The target is the transcriptional regulatory protein SrrA from Actinomycetes, possibly a single domain of it: MGRTVLVVDDDPDVRELIAMSMSVVGGWLVVEATGGLEAVEIARRRRPDLVVLDVTMPEVDGIATFHLLQQDPLTAGVPVVLLTAAQRVGVQSWFGLDVAGVLAKPFDPIQLPVLVEALLLDRGQAMAQEA

The starting binder is a nanobody of 120 residues: QVQLQESGGGLVQAGGSLRLSCAASGSISSFRTMDWDRQAPGKQRELVATISRSGLTIYADSVKGRFTISRDNAKNTVYLQMNSLKPEDTAVYYCNARTITRGGVEVEYWGQGTQVTVSS

Modelled complex:
């Protein structure tokens, strides 16, 4: 009974670390994308339960990718956690976006899945209260 | 299809060292990750160390600085060098490998385990 996460980051070393953290430590089934357009294609095909999405990427950045995911009914319901530099975690650029949360890079690979799951739990409880 | 066989366990005094080996029946260069996990009596199985195809490693906090995971692709073997062993390291140690099938499904392979006992 595995949950699938799509990990999106253009930096191959960071992407591998996120993938390893989520799979080995967190027990998630991991699929990877190297950029925003690939992420959208994979999300439509694989229907992940979560997207972990780097903000700073060339051409189609993480914010643009988030909007593309939201526009497609096949992927609009998938929770998204953004990853960004620590000094930008509280920045207004994600204010009002329907993301599950924003987390800092660099991160502790032991803690990353714990933080992600806490964000998903909080989102699920908030949505259940509104129903 | 892929078989994993652990070896190198045994009885050792606290402060001692052991080196575990995990031999695979196929090429380990194709695995996404290879891990060492352990399970002490009455406890849940826990991650000890993992190594990726590119050589990136993650260690449990309880073993950082004492254990080193490594691999030798030519011998299709992953190692766990365990130094400064403590009685709380007593457990059955399991080797695990993860790969992705053609259909995109992650598959795990587990070894049978090797006992490590650390006497005080």

The site combines a hydrophobic helical surface around target M20 and V24, bordered by the acidic E16, with a strand running from L29 to E32. The nanobody meets it with all three complementarity-determining regions (CDRs) and its framework residue L47. Numbering is sequential along each chain and follows no antibody scheme.

All structures and binding effects described here are computed, not measured. Each step makes one or more replacements in the incumbent, the best design so far.

## Step 1: S54->Q

Binder S54, in CDR2, hydrogen-bonds to target E16. Here S54->Q is predicted to lower binding, and the starting design stays. The variant cannot be placed reliably on the target, so its contacts are unknown; glutamine may be too long for the geometry that serine satisfies.

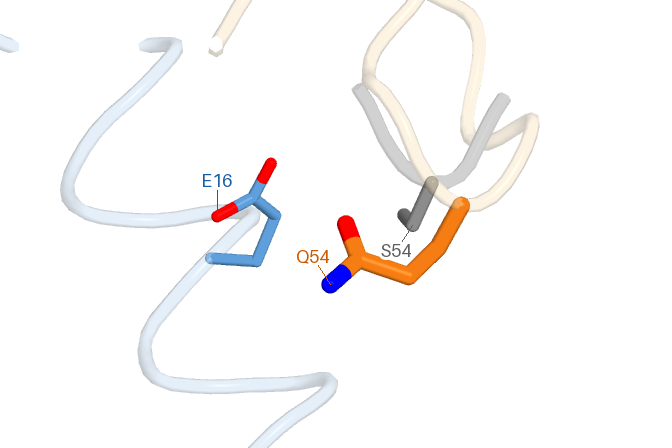
S54->Q beside target E16, with the old side chain in gray, the new one in orange and target residues in blue. Each close-up shows one of several predicted models, with close polar atoms joined by dashes; the description keeps to bonds found in a majority of the models.

## Step 2: G104->E

Binder G104, in CDR3, hydrogen-bonds through its backbone to target R46. The modelled interface after G104->E is plausibly more stable, and the replacement is carried forward. The glutamate only grazes R46, so direct contact does not explain the gain, although attraction between opposite charges may contribute.

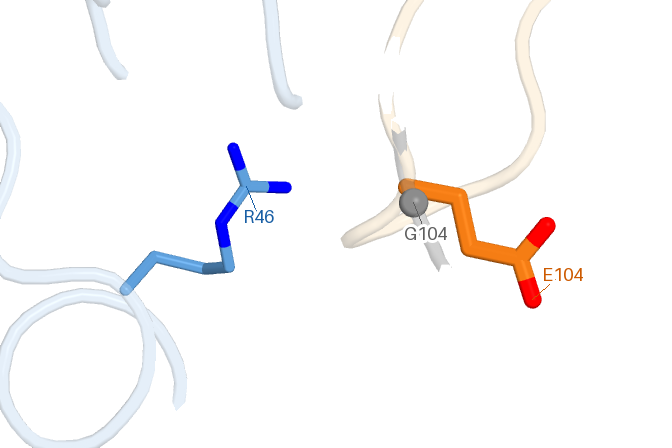
G104->E beside target R46.

## Step 3: I100->T

This replacement alters a CDR3 isoleucine that just brushes target V30. Our model suggests that I100->T enhances recognition of the target, and it is kept. Threonine makes no lasting target contact, but binder D35 now rests against target V24, and binder E106 against target L29. The benefit is probably indirect, perhaps through the seating of the loop.

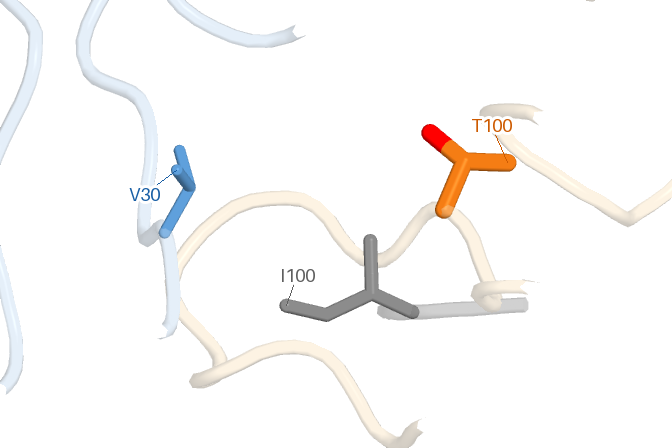
I100->T beside target V30.

## Step 4: S52->F

Binder S52, in CDR2, hydrogen-bonds to target E16 and lies against both E16 and M20. Here S52->F sharply lowers predicted binding and is discarded. No dependable bound arrangement emerges, possibly because an aromatic ring cannot fit so close to the helix.

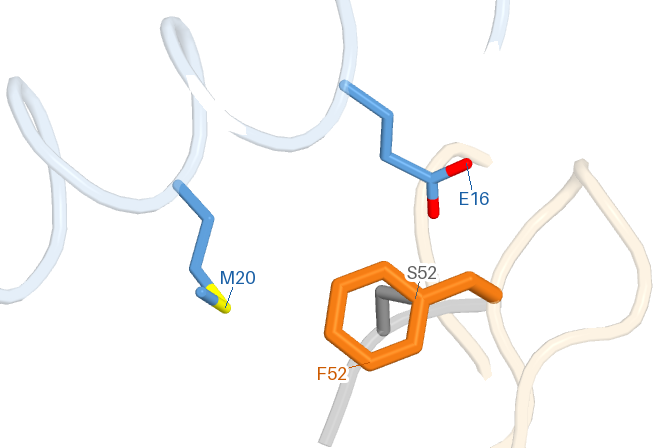
S52->F with target E16 and M20.

## Step 5: S52->N

The same serine, touching target E16 and M20, now becomes asparagine. The computed interface after S52->N is plausibly about as stable as before, so the incumbent stands. Asparagine keeps the M20 contact, the hydrogen bonds from binder positions 52 and 54 to E16 disappear, and binder R102 reaches target T34. Those bonds therefore seem dispensable, or their loss is offset.

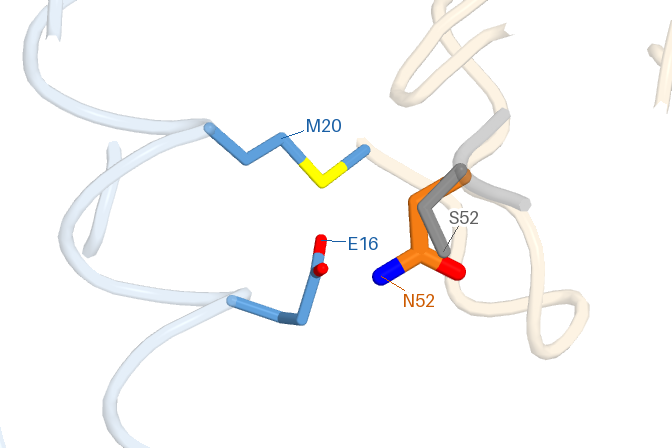
S52->N with target E16 and M20.

## Step 6: S52->N/V105->P/E106->D

The asparagine returns alongside two CDR3 replacements. Binder S52 touches target E16 and M20, V105 touches target T4 and L29, and E106 lies against target L29 and V30, sharing a backbone hydrogen bond with V30. Our model suggests that S52->N/V105->P/E106->D enhances recognition, and all three enter the incumbent.

N52 touches M20, P105 meets target V31 and R46, and D106 retains the bond and contact with V30. Target E16 exchanges its hydrogen bonds to the binder's serines for salt bridges with binder R32 and R53. These charge pairs, and a loop stiffened by proline, may explain the gain, but no single replacement can be credited.

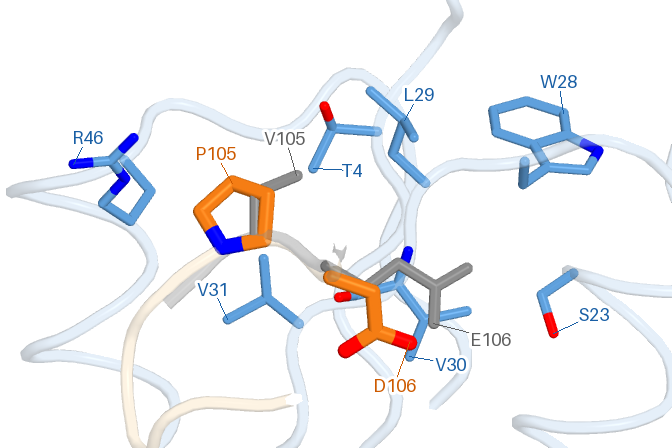
V105->P/E106->D with target T4, S23, W28, L29, V30, V31 and R46.

## Step 7: L56->V

Binder L56, in CDR2, rests on target L17 and M20. Here L56->V raises predicted binding and is retained. Valine keeps only the M20 contact, while binder P105 gains one with target L29. A compact, branched side chain may sit more comfortably against the methionine.

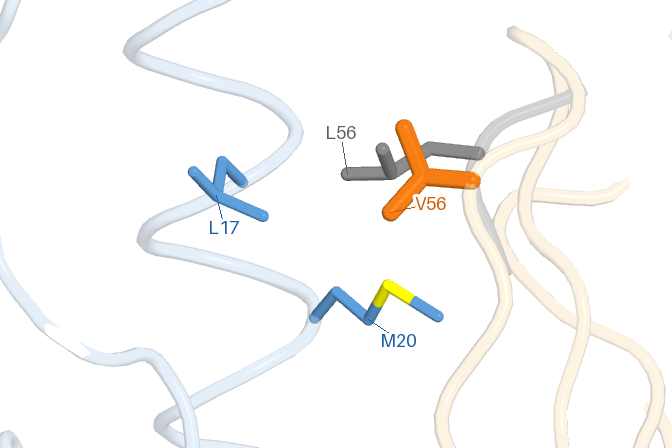
L56->V with target L17 and M20.

## Step 8: R32->L/R53->K/P105->L

Binder R32, in CDR1, forms salt bridges with target E16 and E32 and touches A19. Binder R53, in CDR2, also pairs with E16, while P105 lies against target L29, V31 and R46. The modelled interface after R32->L/R53->K/P105->L is plausibly far less stable, and the set is rejected.

L32 and K53 still touch E16, but the salt bridges from both positions vanish, and L105 shifts to target T4. New CDR3 contacts with target E32, T34 and E38 do not compensate. Lost charge pairing is a likely cause, though this step cannot separate the replacements.

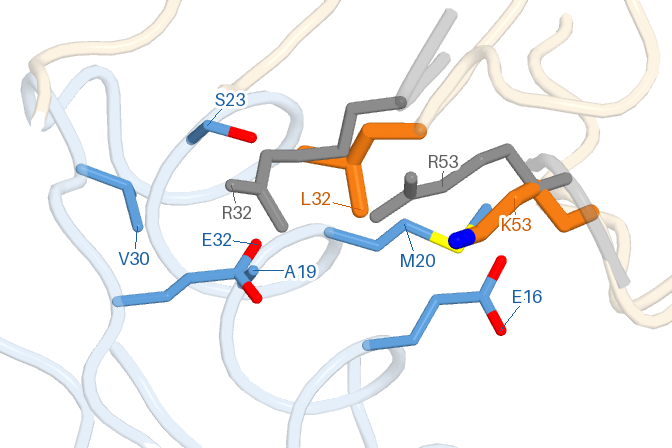
R32->L/R53->K with target E16, A19, M20, S23, V30 and E32.

## Step 9: R53->S/V56->L/D106->S

In the incumbent, R53 pairs with target E16, V56 touches target M20, and D106 bonds to the backbone of target V30. Our model suggests that R53->S/V56->L/D106->S severely hinders recognition, so none is kept. The complex is too uncertain to read contacts from. Removing two charges and reversing the previous gain at position 56 could each contribute.

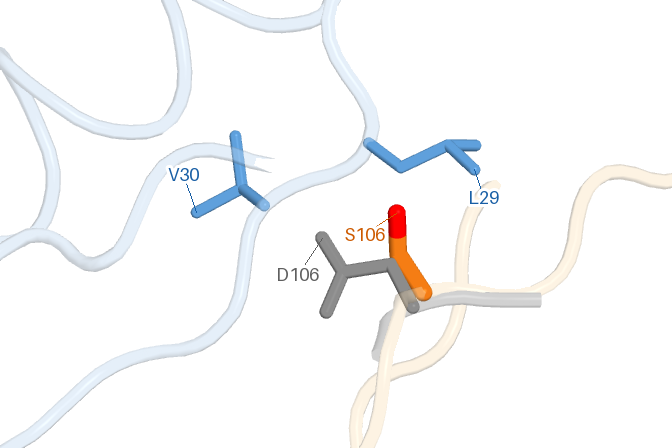
D106->S, one replacement of this set, with target L29 and V30.

## Step 10: D106->S

Binder D106, which lies against target V30 and bonds to its backbone, is now replaced alone. Here D106->S greatly lowers predicted binding, and aspartate stays. The backbone bond survives, but the packing against V30 is lost. Binder R32 also loses its salt bridge to target E16, and binder R98 and P105 part from target S23 and L29, respectively, although binder R102 gains contacts. Aspartate may thus help organize the wider interface.

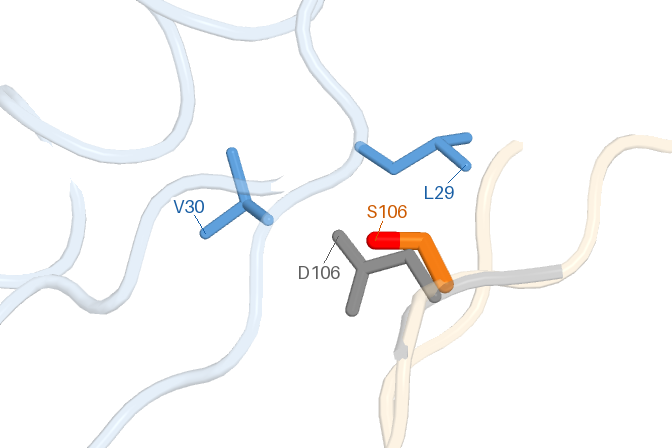
D106->S with target L29 and V30.

## Step 11: R32->W

Binder R32 bridges target E16 and E32 and touches A19. The computed interface after R32->W is plausibly much less stable, and the incumbent is unchanged. No trustworthy placement is found. Tryptophan is bulky and neutral, and presumably cannot stand in for a positive charge between two carboxylates.

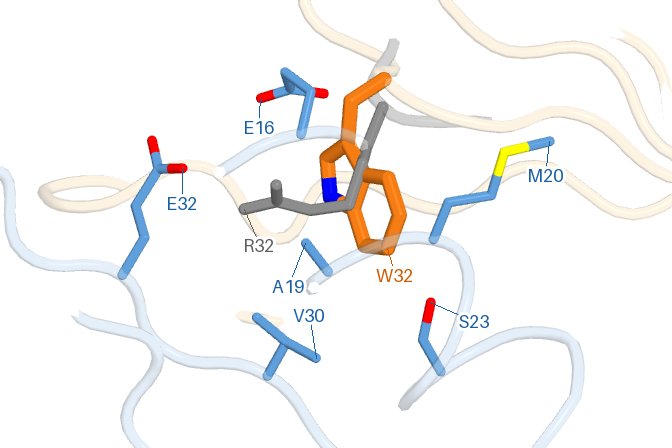
R32->W laid onto the incumbent's pose, with target E16, A19, M20, S23, V30 and E32.

## Step 12: R32->H

Histidine next replaces the arginine that pairs with target E16 and E32. Our model suggests that R32->H strongly hinders recognition, and it is dropped. Histidine scarcely reaches either glutamate, and added CDR3 contacts with target E32, T34 and E38 do not make up the difference. Shorter and mostly uncharged at neutral pH, it probably lacks both the reach and the charge this position needs.

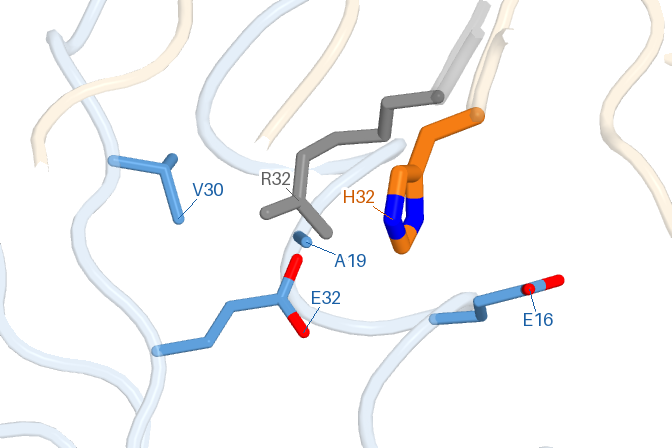
R32->H with target E16, A19, V30 and E32.

## Step 13: D106->L

Binder D106, the backbone partner of target V30, becomes leucine, which is similarly branched but nonpolar. Here D106->L is expected to lower binding steeply and is not adopted. The variant has no reliable docked structure, but the outcome hints that shape alone cannot replace the carboxylate.

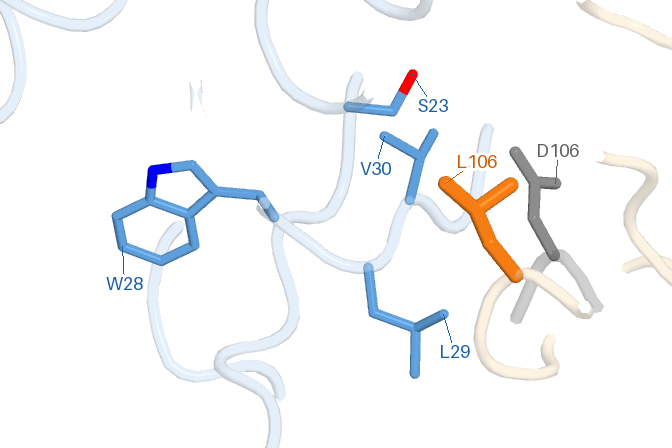
D106->L laid onto the incumbent's pose, with target S23, W28, L29 and V30.

## Step 14: D106->M

A flexible methionine now takes the place of the aspartate against target V30. The predicted interface after D106->M is plausibly far less stable, so D106 remains. Methionine preserves both the backbone bond and the packing with V30; binder R32 leaves target A19, and binder I58 gains target V25. These modest changes do not explain so large a loss, which may instead reflect the missing negative charge.

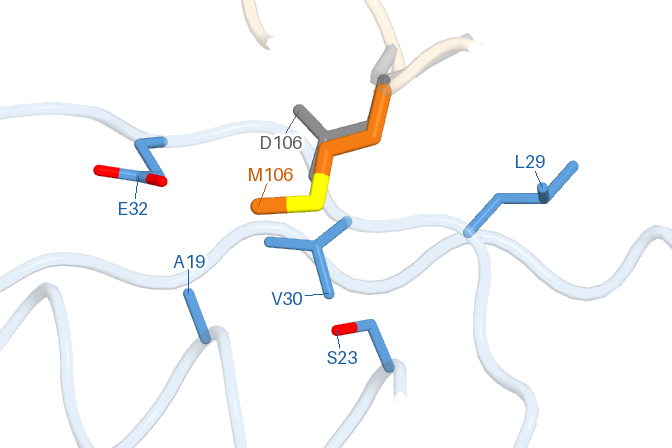
D106->M with target A19, S23, L29, V30 and E32.

## Step 15: P105->I

Binder P105 sits against target L29, V31 and R46. Our model suggests that P105->I leaves recognition essentially unaffected, and the incumbent keeps proline. Isoleucine touches target T4 instead, so neither the proline ring nor its particular contacts appear essential.

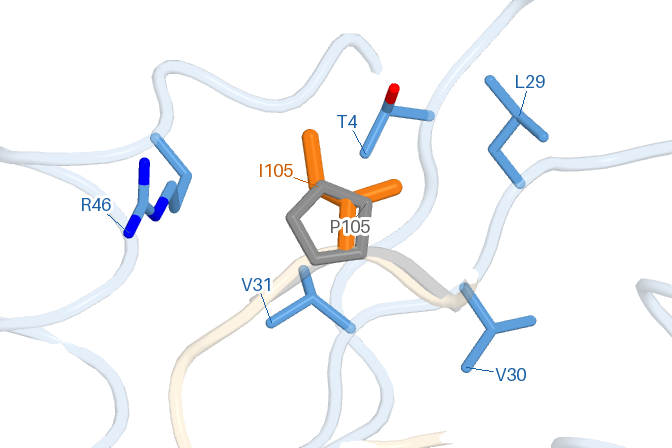
P105->I with target T4, L29, V30, V31 and R46.

## The resulting design and the preferences of the site

The best design is the incumbent from step 7. It carries S52->N/L56->V/I100->T/G104->E/V105->P/E106->D and is predicted to bind far better than the starting nanobody, with a confidently modelled interface.

Its sequence is: QVQLQESGGGLVQAGGSLRLSCAASGSISSFRTMDWDRQAPGKQRELVATINRSGVTIYADSVKGRFTISRDNAKNTVYLQMNSLKPEDTAVYYCNARTTTRGEPDVEYWGQGTQVTVSS

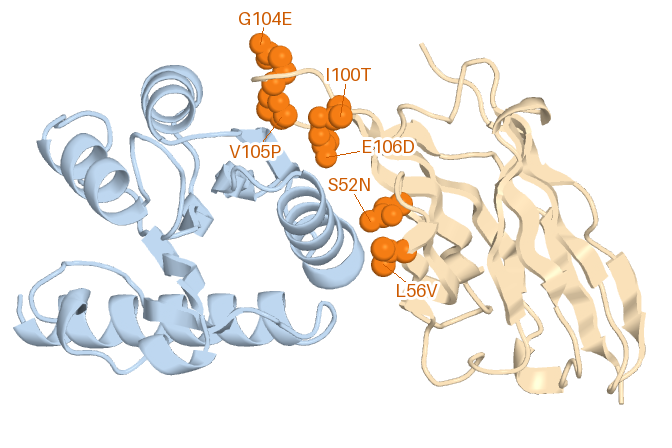
The final complex, with the target in pale blue, the binder in pale orange and side chains that differ from the start as orange spheres.

The predictions favor a binder that covers the hydrophobic patch and matches the charges around it. Binder T33, T50, N52, V56 and I58 surround target M20, with I58 also reaching target P109 and I110, while binder T33, D35, L47, T50 and R98 cover target V24. Compact side chains suit this part of CDR2: serine or asparagine at 52, serine over glutamine at 54, and valine over leucine at 56.

At the rim, the predictions strongly favor arginine at binder position 32, spanning target E16 and E32. Binder R53 also pairs with E16, although it is never tested alone. In the final model, binder R102 and E104 form salt bridges with target E38 and R46, respectively, and the backbone of binder G103 bonds to target R45. Elsewhere in CDR3, threonine is preferred to isoleucine at 100, proline or isoleucine serves at 105, and an acidic residue, here aspartate, is favored at 106, where the backbone pairs with target V30.

The changes to avoid, on these predictions, are a bulky aromatic at binder position 52, loss of the arginine at 32, and a neutral side chain at 106, even when its backbone hydrogen bond survives.